# Side-chain substitutions in a minibinder against a bacterial AHH domain-containing protein

Target sequence: MGIKSGSKAGIKSGTTTKPNQVHHYATNKSKTYTPQLEEIANRYGLDLDDAWNKDLLPHQGRHPNAYHEYVLDSMKQFDNIAQGDKDIFLKLFDNLKNNVKSNPDMLYKDYWK

Starting binder sequence: SLDNFSLEELFEIFMTALDVAVEKRNKKAVKRILKLVVEEFVARDALKLLLEFRKKIKNKGAFGKKIIKFTDILIKDVKKEVKAEEKEENQ

Predicted structure:
Amino acid sequence: MGIKSGSKAGIKSGTTTKPNQVHHYATNKSKTYTPQLEEIANRYGLDLDDAWNKDLLPHQGRHPNAYHEYVLDSMKQFDNIAQGDKDIFLKLFDNLKNNVKSNPDMLYKDYWK
Amino acid sequence: SLDNFSLEELFEIFMTALDVAVEKRNKKAVKRILKLVVEEFVARDALKLLLEFRKKIKNKGAFGKKIIKFTDILIKDVKKEVKAEEKEENQ
């Protein structure tokens, strides 16, 4: 077994598999989606770089637009239901986090086809 | 916006939101959320799931029993609105 990736920065796992990475459920790296996600989060005083939006997951790389659309549509719905109540919004967002953790294939293109 | 999600997804989302509002004893939020629930499930002709949602609300203790009475009033009112809209469309 050899090292398949050229990147050595960040987390070391001691294996040839992908290491855990900090995953932002609502992406902070998309010119298309991040402004829209930030607009919703800001209504609740939430920052996309804070812990509510992050977990360590065994995944690296870009996620499909369909995944980002799922997160955006979900956050719009949560905002509609929560109507400014941060506790409701965050609890609903926890359901999204659990859904992604239970269905990690959602992070890949083939799940959405 | 809500049309983009399955009934099962909405069921879980609405129940989660209601649970938080009940825990906070926020009557205004409870009533608002229940109105959304009843309207959405009636509009989607999903009375069976609405009745299952109602059954699960009942299990939320003494506050849940008060909520059931309010929910039943809402169901009756929204059903009247939907039928009136259907009648106007057919005339």
């Amino acid at each position: 077994m050899g090292i398949k990736s050229g990147s050595k920065a960040g987390i070391k796992s001691g294996t040839t598999t992908k290491p855990n990475q900090v995953h932002h459920y609502a992406t902070n790296k998309s010119k298309t989606y991040t402004p829209q996600l930030e607009e919703i989060a800001n209504r609740y005083g939430l920052d996309l770089d804070d812990a509510w939006n992050k977990d360590l997951l065994p995944h690296q790389g870009r996620h499909p637009n369909a995944y980002h659309e799922y997160v955006l549509d979900s956050m719009k719905q949560f905002d509609n239901i929560a109507q400014g109540d941060k506790d409701i919004f965050l609890k609903l967002f926890d359901n999204l986090k659990n859904n992604v953790k239970s269905n990690p294939d959602m992070l890949y293109k083939d799940y959405w086809k | 916006s809500l049309d983009n999600f399955s009934l099962e997804e909405l069921f879980e989302i609405f129940m989660t939101a209601l649970d938080v509002a009940v825990e906070k004893r926020n009557k205004k939020a409870v009533k608002r959320i229940l109105k959304l629930v009843v309207e959405e499930f009636v509009a989607r002709d999903a009375l069976k799931l609405l009745l299952e949602f109602r059954k699960k609300i009942k299990n939320k203790g003494a506050f849940g029993k008060k909520i059931i009475k309010f929910t039943d009033i809402l169901i009756k009112d929204v059903k009247k609105e939907v039928k009136a809209e259907e009648k106007e469309e057919n005339q």

The target was a bacterial AHH domain-containing protein, and the site was a largely helical surface. The binder's first helix laid Ile13, Phe14, Thr16, Ala17 and Val20 against a patch containing target Ile81, Ile88, Lys91 and Leu92, with Thr16 also hydrogen-bonding to target Asn95. On one side, binder Lys24 and Arg32 reached the region of the target loop bearing Gln83 and Asp85. On the other, the binder's N-terminal loop rested against target Gln77 and Ser74.

All structures and effects on binding described here were computed rather than measured. Each step altered the best binder so far, termed the template, and was judged against it.

## The edge near the target loop

The first step, Arg25→Lys, changed a binder loop residue that had no steady contact with the target. The substitution was predicted to spare affinity, and the template was kept. Lysine made no steady contact either, as might be expected of a like-charged replacement away from the interface.

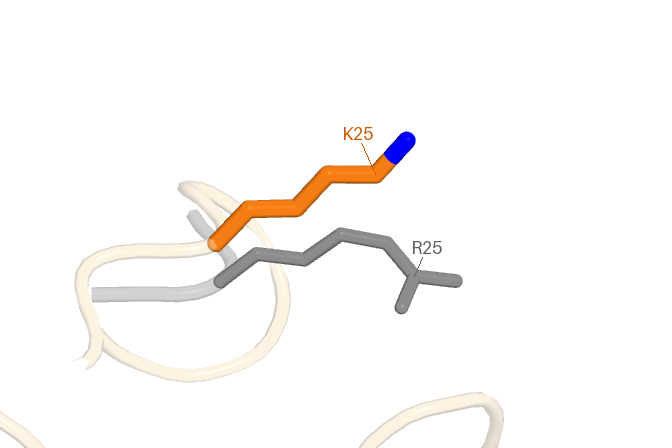
Arg25→Lys, with no target residue near enough to draw; in all close-ups the old side chain is gray, the new one orange and target residues blue. Here and below, any dashes link polar atoms that lie close in one sampled model; the text follows the consensus of the predictions, so the two can differ.

Binder Lys24, on the first helix, formed salt bridges with target Asp85 and Asp87. With Lys24→Gln, the binder was expected to bind more tightly, and this variant became the template. Glutamine replaced both ion pairs with a hydrogen bond to Asp85. Exposed salt bridges often yield little once desolvation and the ordering of a flexible side chain are paid for, which may explain why a neutral amide sufficed.

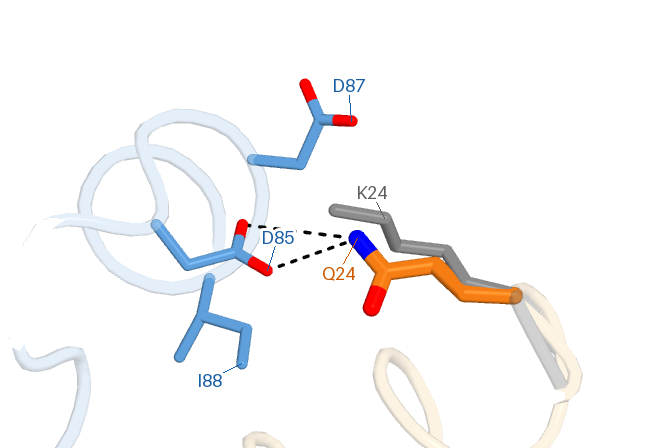
Lys24→Gln beside target Asp85, Asp87 and Ile88.

## The two helices over Ile81, Ile88 and Leu92

Glu12→Pro and Ala17→Leu were made together in the first helix, where Glu12 grazed target Asn95 and Ala17 packed against target Leu92. The pair pushed predicted binding sharply downward, leaving no reliable model of the complex. Proline may have disrupted the helix, or leucine may have crowded the interface, but the two effects could not be separated.

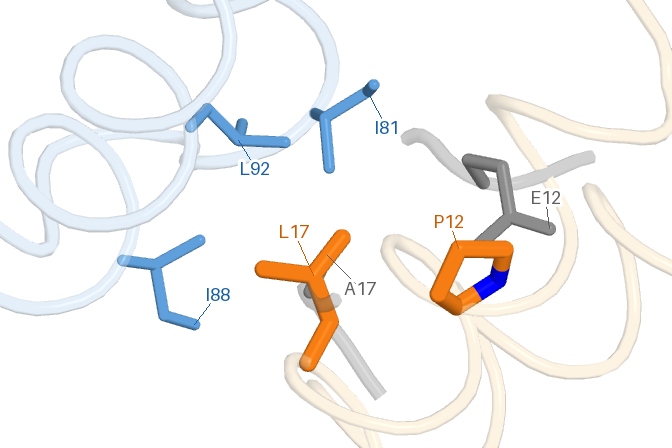
Ala17→Leu and Glu12→Pro, with target Ile81, Ile88 and Leu92.

On the second helix, binder Arg32 hydrogen-bonded to the backbone of target Ile81 and lay against Gln83. The Arg32→Lys substitution severely compromised predicted affinity, and the binder could no longer be placed with confidence. Since the charge was conserved, the reach and hydrogen-bonding geometry of the guanidinium group probably mattered.

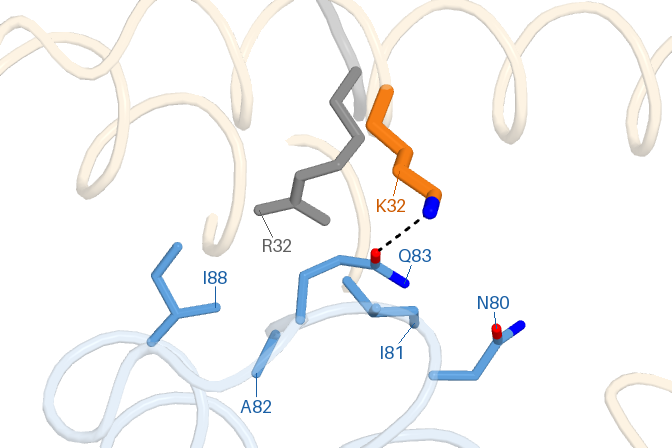
Arg32→Lys beside target Ile81, Ala82 and Gln83.

The next step combined Val20→Arg with Ile33→Met. Binder Val20 nestled among target Asp87, Ile88 and Lys91, whereas Ile33 only brushed target Ile81 and Ile88. With both changes, the binder was expected to bind far less tightly, and its position became uncertain. A long, charged arginine may have fitted poorly in the space valine occupied, although methionine could also have disturbed the packing between the binder's helices.

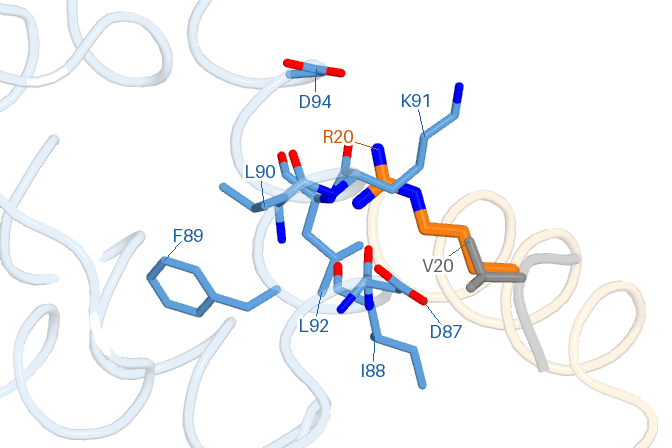
Val20→Arg, overlaid on the template's pose, near target Asp87, Ile88 and Lys91.

Ala17→Trp replaced the methyl group facing target Leu92 with a large indole ring. This drove predicted binding steeply downward, and no dependable arrangement of the two chains emerged. The helix probably approached the target too closely here to admit such bulk, however hydrophobic.

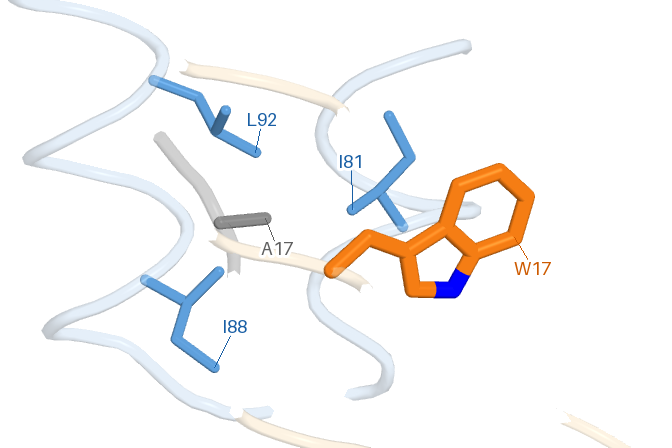
Ala17→Trp facing target Ile81, Ile88 and Leu92.

## The N-terminal loop and the first helix

Asn4→Tyr was paired with Ile13→Val. In the template, binder Asn4 lightly touched target Glu69, Tyr70 and Asp73, and Ile13 packed against target Phe78. The substitutions were predicted to leave affinity essentially intact and were not adopted. Tyr4 lay against target Tyr70 and Asp73, while Val13 contacted Leu92 instead of Phe78. Both changes may have been neutral, or one may have offset the other.

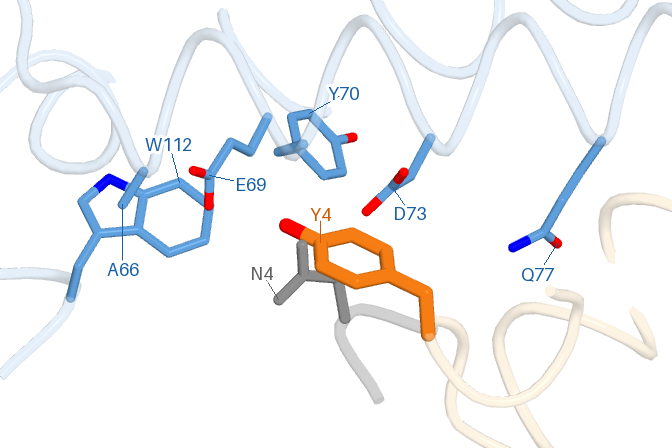
Asn4→Tyr near target Glu69, Tyr70 and Asp73.

Phe5→Lys accompanied the reversion Gln24→Lys. Binder Phe5 had rested on target Ser74 and Gln77, and Gln24 had hydrogen-bonded to target Asp85. With this pair, the binder was expected to bind about as tightly, so the template stood. Lys5 hydrogen-bonded to Ser74 and still packed on Gln77, while Lys24 recovered both salt bridges. Because glutamine had earlier been favored at position 24, Lys5 may have compensated for the reversion, but it was not tested alone.

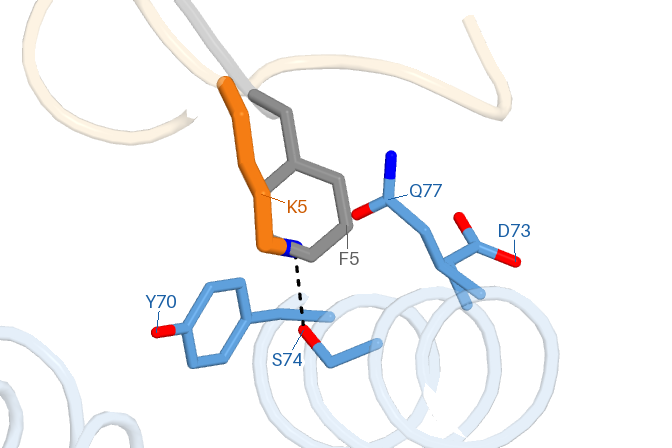
Phe5→Lys beside target Ser74 and Gln77.

Ala17→Glu introduced a carboxylate at the binder position packed against target Leu92. Predicted binding fell sharply, and the model gave no trustworthy complex. Glutamate presumably combined excess size with the cost of burying a charge against a hydrophobic surface.

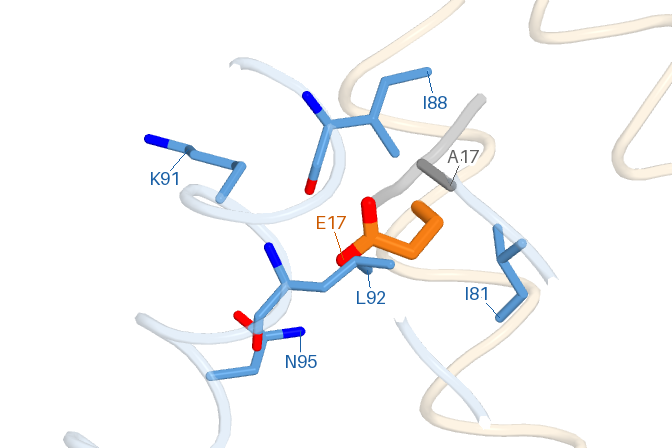
Ala17→Glu, overlaid on the template's pose, near target Ile88, Lys91 and Leu92.

Asn4→Ile changed the loop residue that skimmed target Glu69, Tyr70 and Asp73. The substitution boosted predicted affinity and entered the template alongside Gln24. Isoleucine packed against Asp73, turning a glancing contact into a firmer one. Its branched side chain may also have restricted the loop's motion.

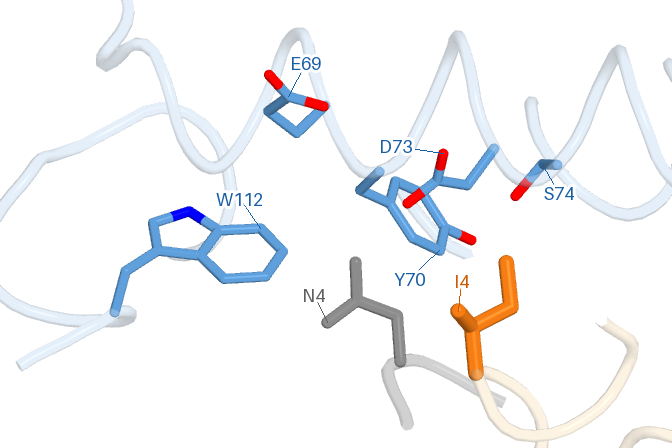
Asn4→Ile near target Glu69, Tyr70 and Asp73.

## Packing from Ser74 to Leu92

Phe5→Trp and Leu36→Phe enlarged two hydrophobic binder residues. Phe5 now contacted target Ser74, Gln77 and Phe78, and Leu36, on the second helix, contacted target Ile81. The variant was expected to bind roughly as tightly as the template and was not retained. Trp5 kept the same partners, while Phe36 reached Asn80 as well as Ile81. Both positions apparently had room for larger rings, though together these brought no clear benefit.

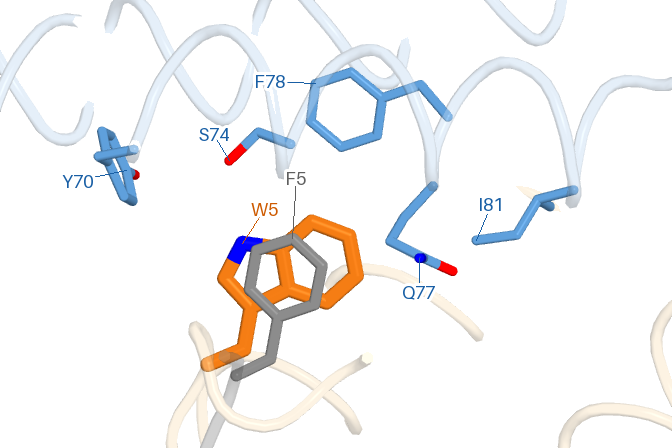
Phe5→Trp against target Ser74, Gln77 and Phe78.

Ala17→Gly removed the binder methyl group that met target Leu92. This pushed predicted binding far downward. Glycine only grazed target Ile88 and Leu92, and a new contact between binder Ile4 and target Tyr70 did not make up the loss. Glycine probably left a gap and weakened the helix. Taken with the larger replacements, this suggested a space closely matched to alanine.

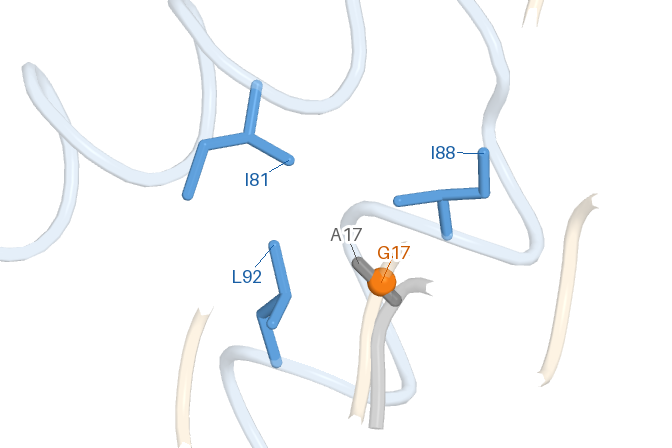
Ala17→Gly opposite target Ile81, Ile88 and Leu92.

One helical turn further along, binder Ala21 made only faint contact with target Ile88. The Ala21→Asn substitution greatly compromised predicted affinity, and no binding mode could be assigned with confidence. So light a contact did not itself explain the result. Asparagine may have been too large and polar beside Ile88, and it is also a poorer helix former than alanine.

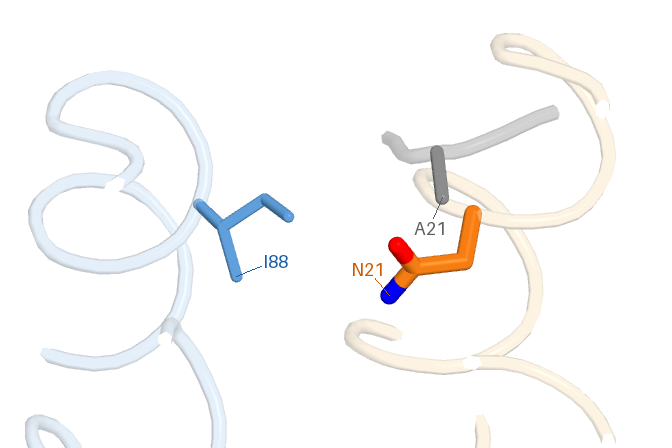
Ala21→Asn beside target Ile88.

## The second helix and the N-terminal loop

Leu2→Gly was combined with Leu36→Met. Binder Leu2 had packed on target Gln77, and Leu36 on target Ile81. With these substitutions, the binder was expected to bind more tightly, and both were carried forward. Gly2 had no steady contact, whereas Met36 lay across target Asn80 and Ile81. Flexible methionine may have conformed well to this surface, but phenylalanine had reached the same residues without a net gain, and the removal of Leu2 could also have contributed.

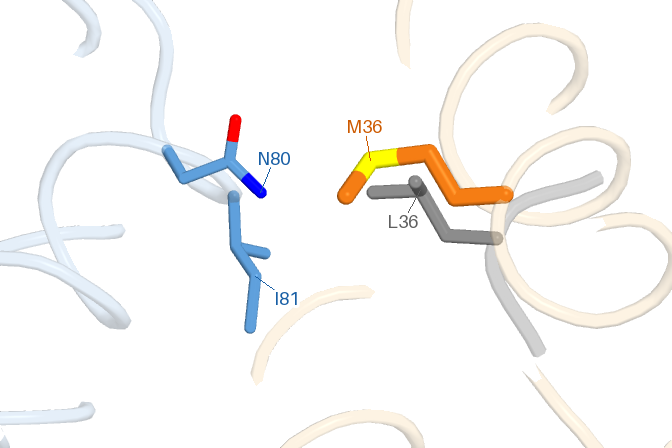
Leu36→Met against target Asn80 and Ile81.

Met36→Ile then altered the binder side chain spanning target Asn80 and Ile81. This moved predicted binding downward, and methionine was kept. Isoleucine scarcely reached either residue, and binder Ile13 lost its packing on target Leu92. The shorter, β-branched side chain probably could not bridge the distance from the second helix.

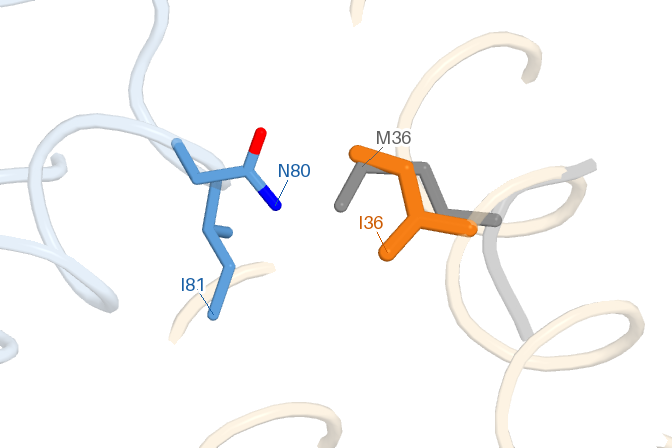
Met36→Ile near target Asn80 and Ile81.

Phe5→Tyr added a hydroxyl to the binder ring resting on target Ser74, Gln77 and Phe78. The substitution was predicted to spare affinity, and the template was unchanged. Tyrosine packed against Ser74 and hydrogen-bonded to it, but no longer packed on Gln77 or Phe78. The polar gain and the lost packing may have roughly cancelled.

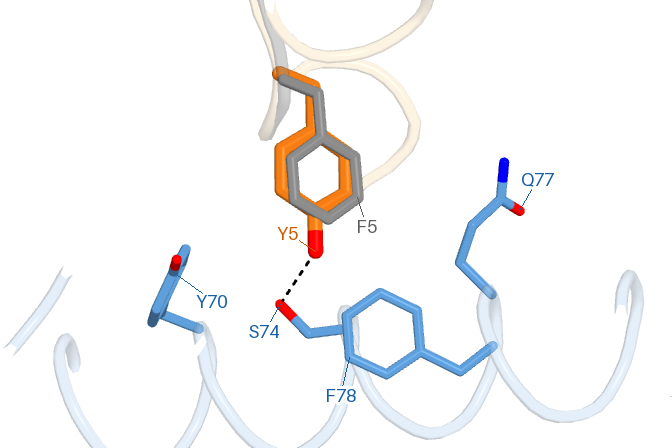
Phe5→Tyr among target Ser74, Gln77 and Phe78.

Arg32→Lys was next made together with Glu40→Gln. Binder Arg32 still engaged the backbone of target Ile81 and the neighboring Gln83, while Glu40 just reached target Asn80. The variant was expected to bind less tightly and was set aside. Lys32 held no steady contact, Gln40 only brushed target Gln77 and Asn80, and binder Met36 gained packing on Gln83. Loss of the arginine was the likely cause, given its earlier replacement alone. The decline was milder here, perhaps because of the altered template or Gln40.

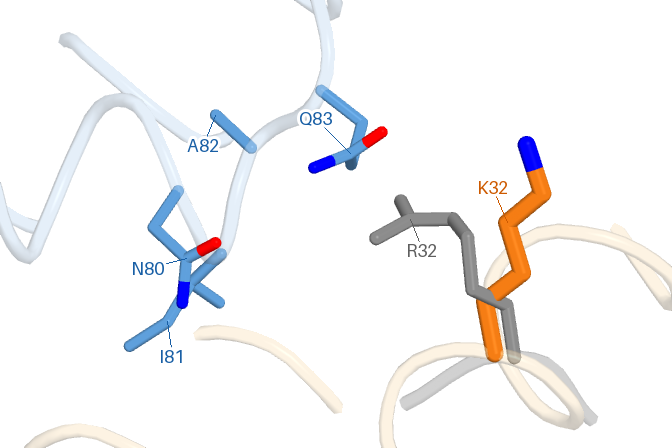
Arg32→Lys near target Asn80, Ile81 and Gln83.

Ile4→Lys placed a positive charge at the binder position that packed on target Asp73. This shifted predicted binding downward, and isoleucine was retained. Lysine packed on Asp73 without forming a salt bridge. Binder Phe5 also came against Asp73, while Ile13 lost contact with target Leu92. A compact nonpolar side chain may therefore have seated the binder better than a flexible charged one.

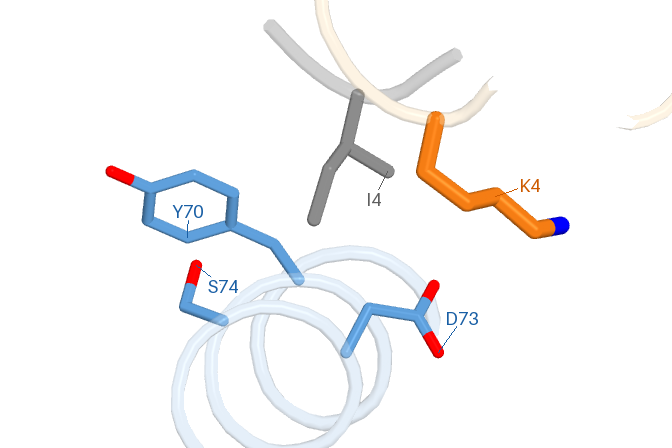
Ile4→Lys near target Tyr70, Asp73 and Ser74.

## The resulting interface

The best design carried Leu2→Gly, Asn4→Ile, Lys24→Gln and Leu36→Met. Its complex was modelled with confidence, and it was predicted to bind far better than the starting binder.

Final binder sequence: SGDIFSLEELFEIFMTALDVAVEQRNKKAVKRILKMVVEEFVARDALKLLLEFRKKIKNKGAFGKKIIKFTDILIKDVKKEVKAEEKEENQ

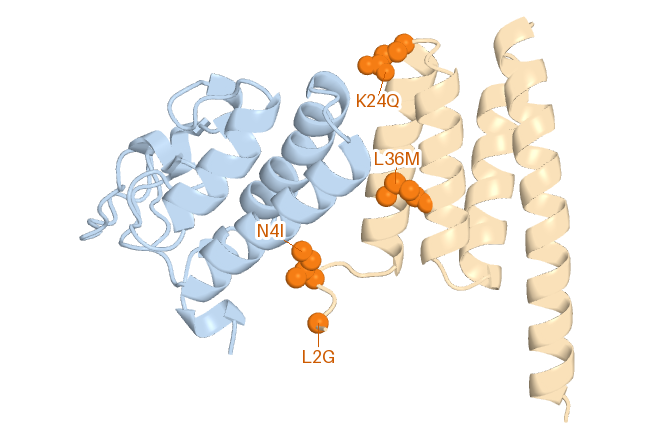
The whole final complex, with the target in pale blue, the binder in pale orange and side chains differing from the start as orange spheres.

The predictions favored a closely fitted first helix over the target's hydrophobic patch. Binder Ile13, Phe14, Thr16, Ala17 and Val20 covered target Phe78, Ile81, Ile88, Lys91 and Leu92, with Thr16 hydrogen-bonded to Asn95, although Phe14 and Thr16 were never varied. Position 17 called for alanine, with larger, charged and smaller replacements all disfavored. Alanine was also preferred to asparagine at position 21. Proline at 12 and arginine at 20 appeared risky, though each was tested only in combination.

Around this core, the models favored arginine at binder position 32 for the backbone of target Ile81, a long, flexible hydrophobic residue at 36 over Asn80 and Ile81, glutamine at 24 beside Asp85, and isoleucine at 4 against Asp73. Position 5 appeared tolerant, and the contact made by Leu2 seemed dispensable. The substitutions to avoid were those that disturbed the close fit of the first helix, exchanged Arg32 for lysine, or offered lysine to a target aspartate on the basis of charge alone.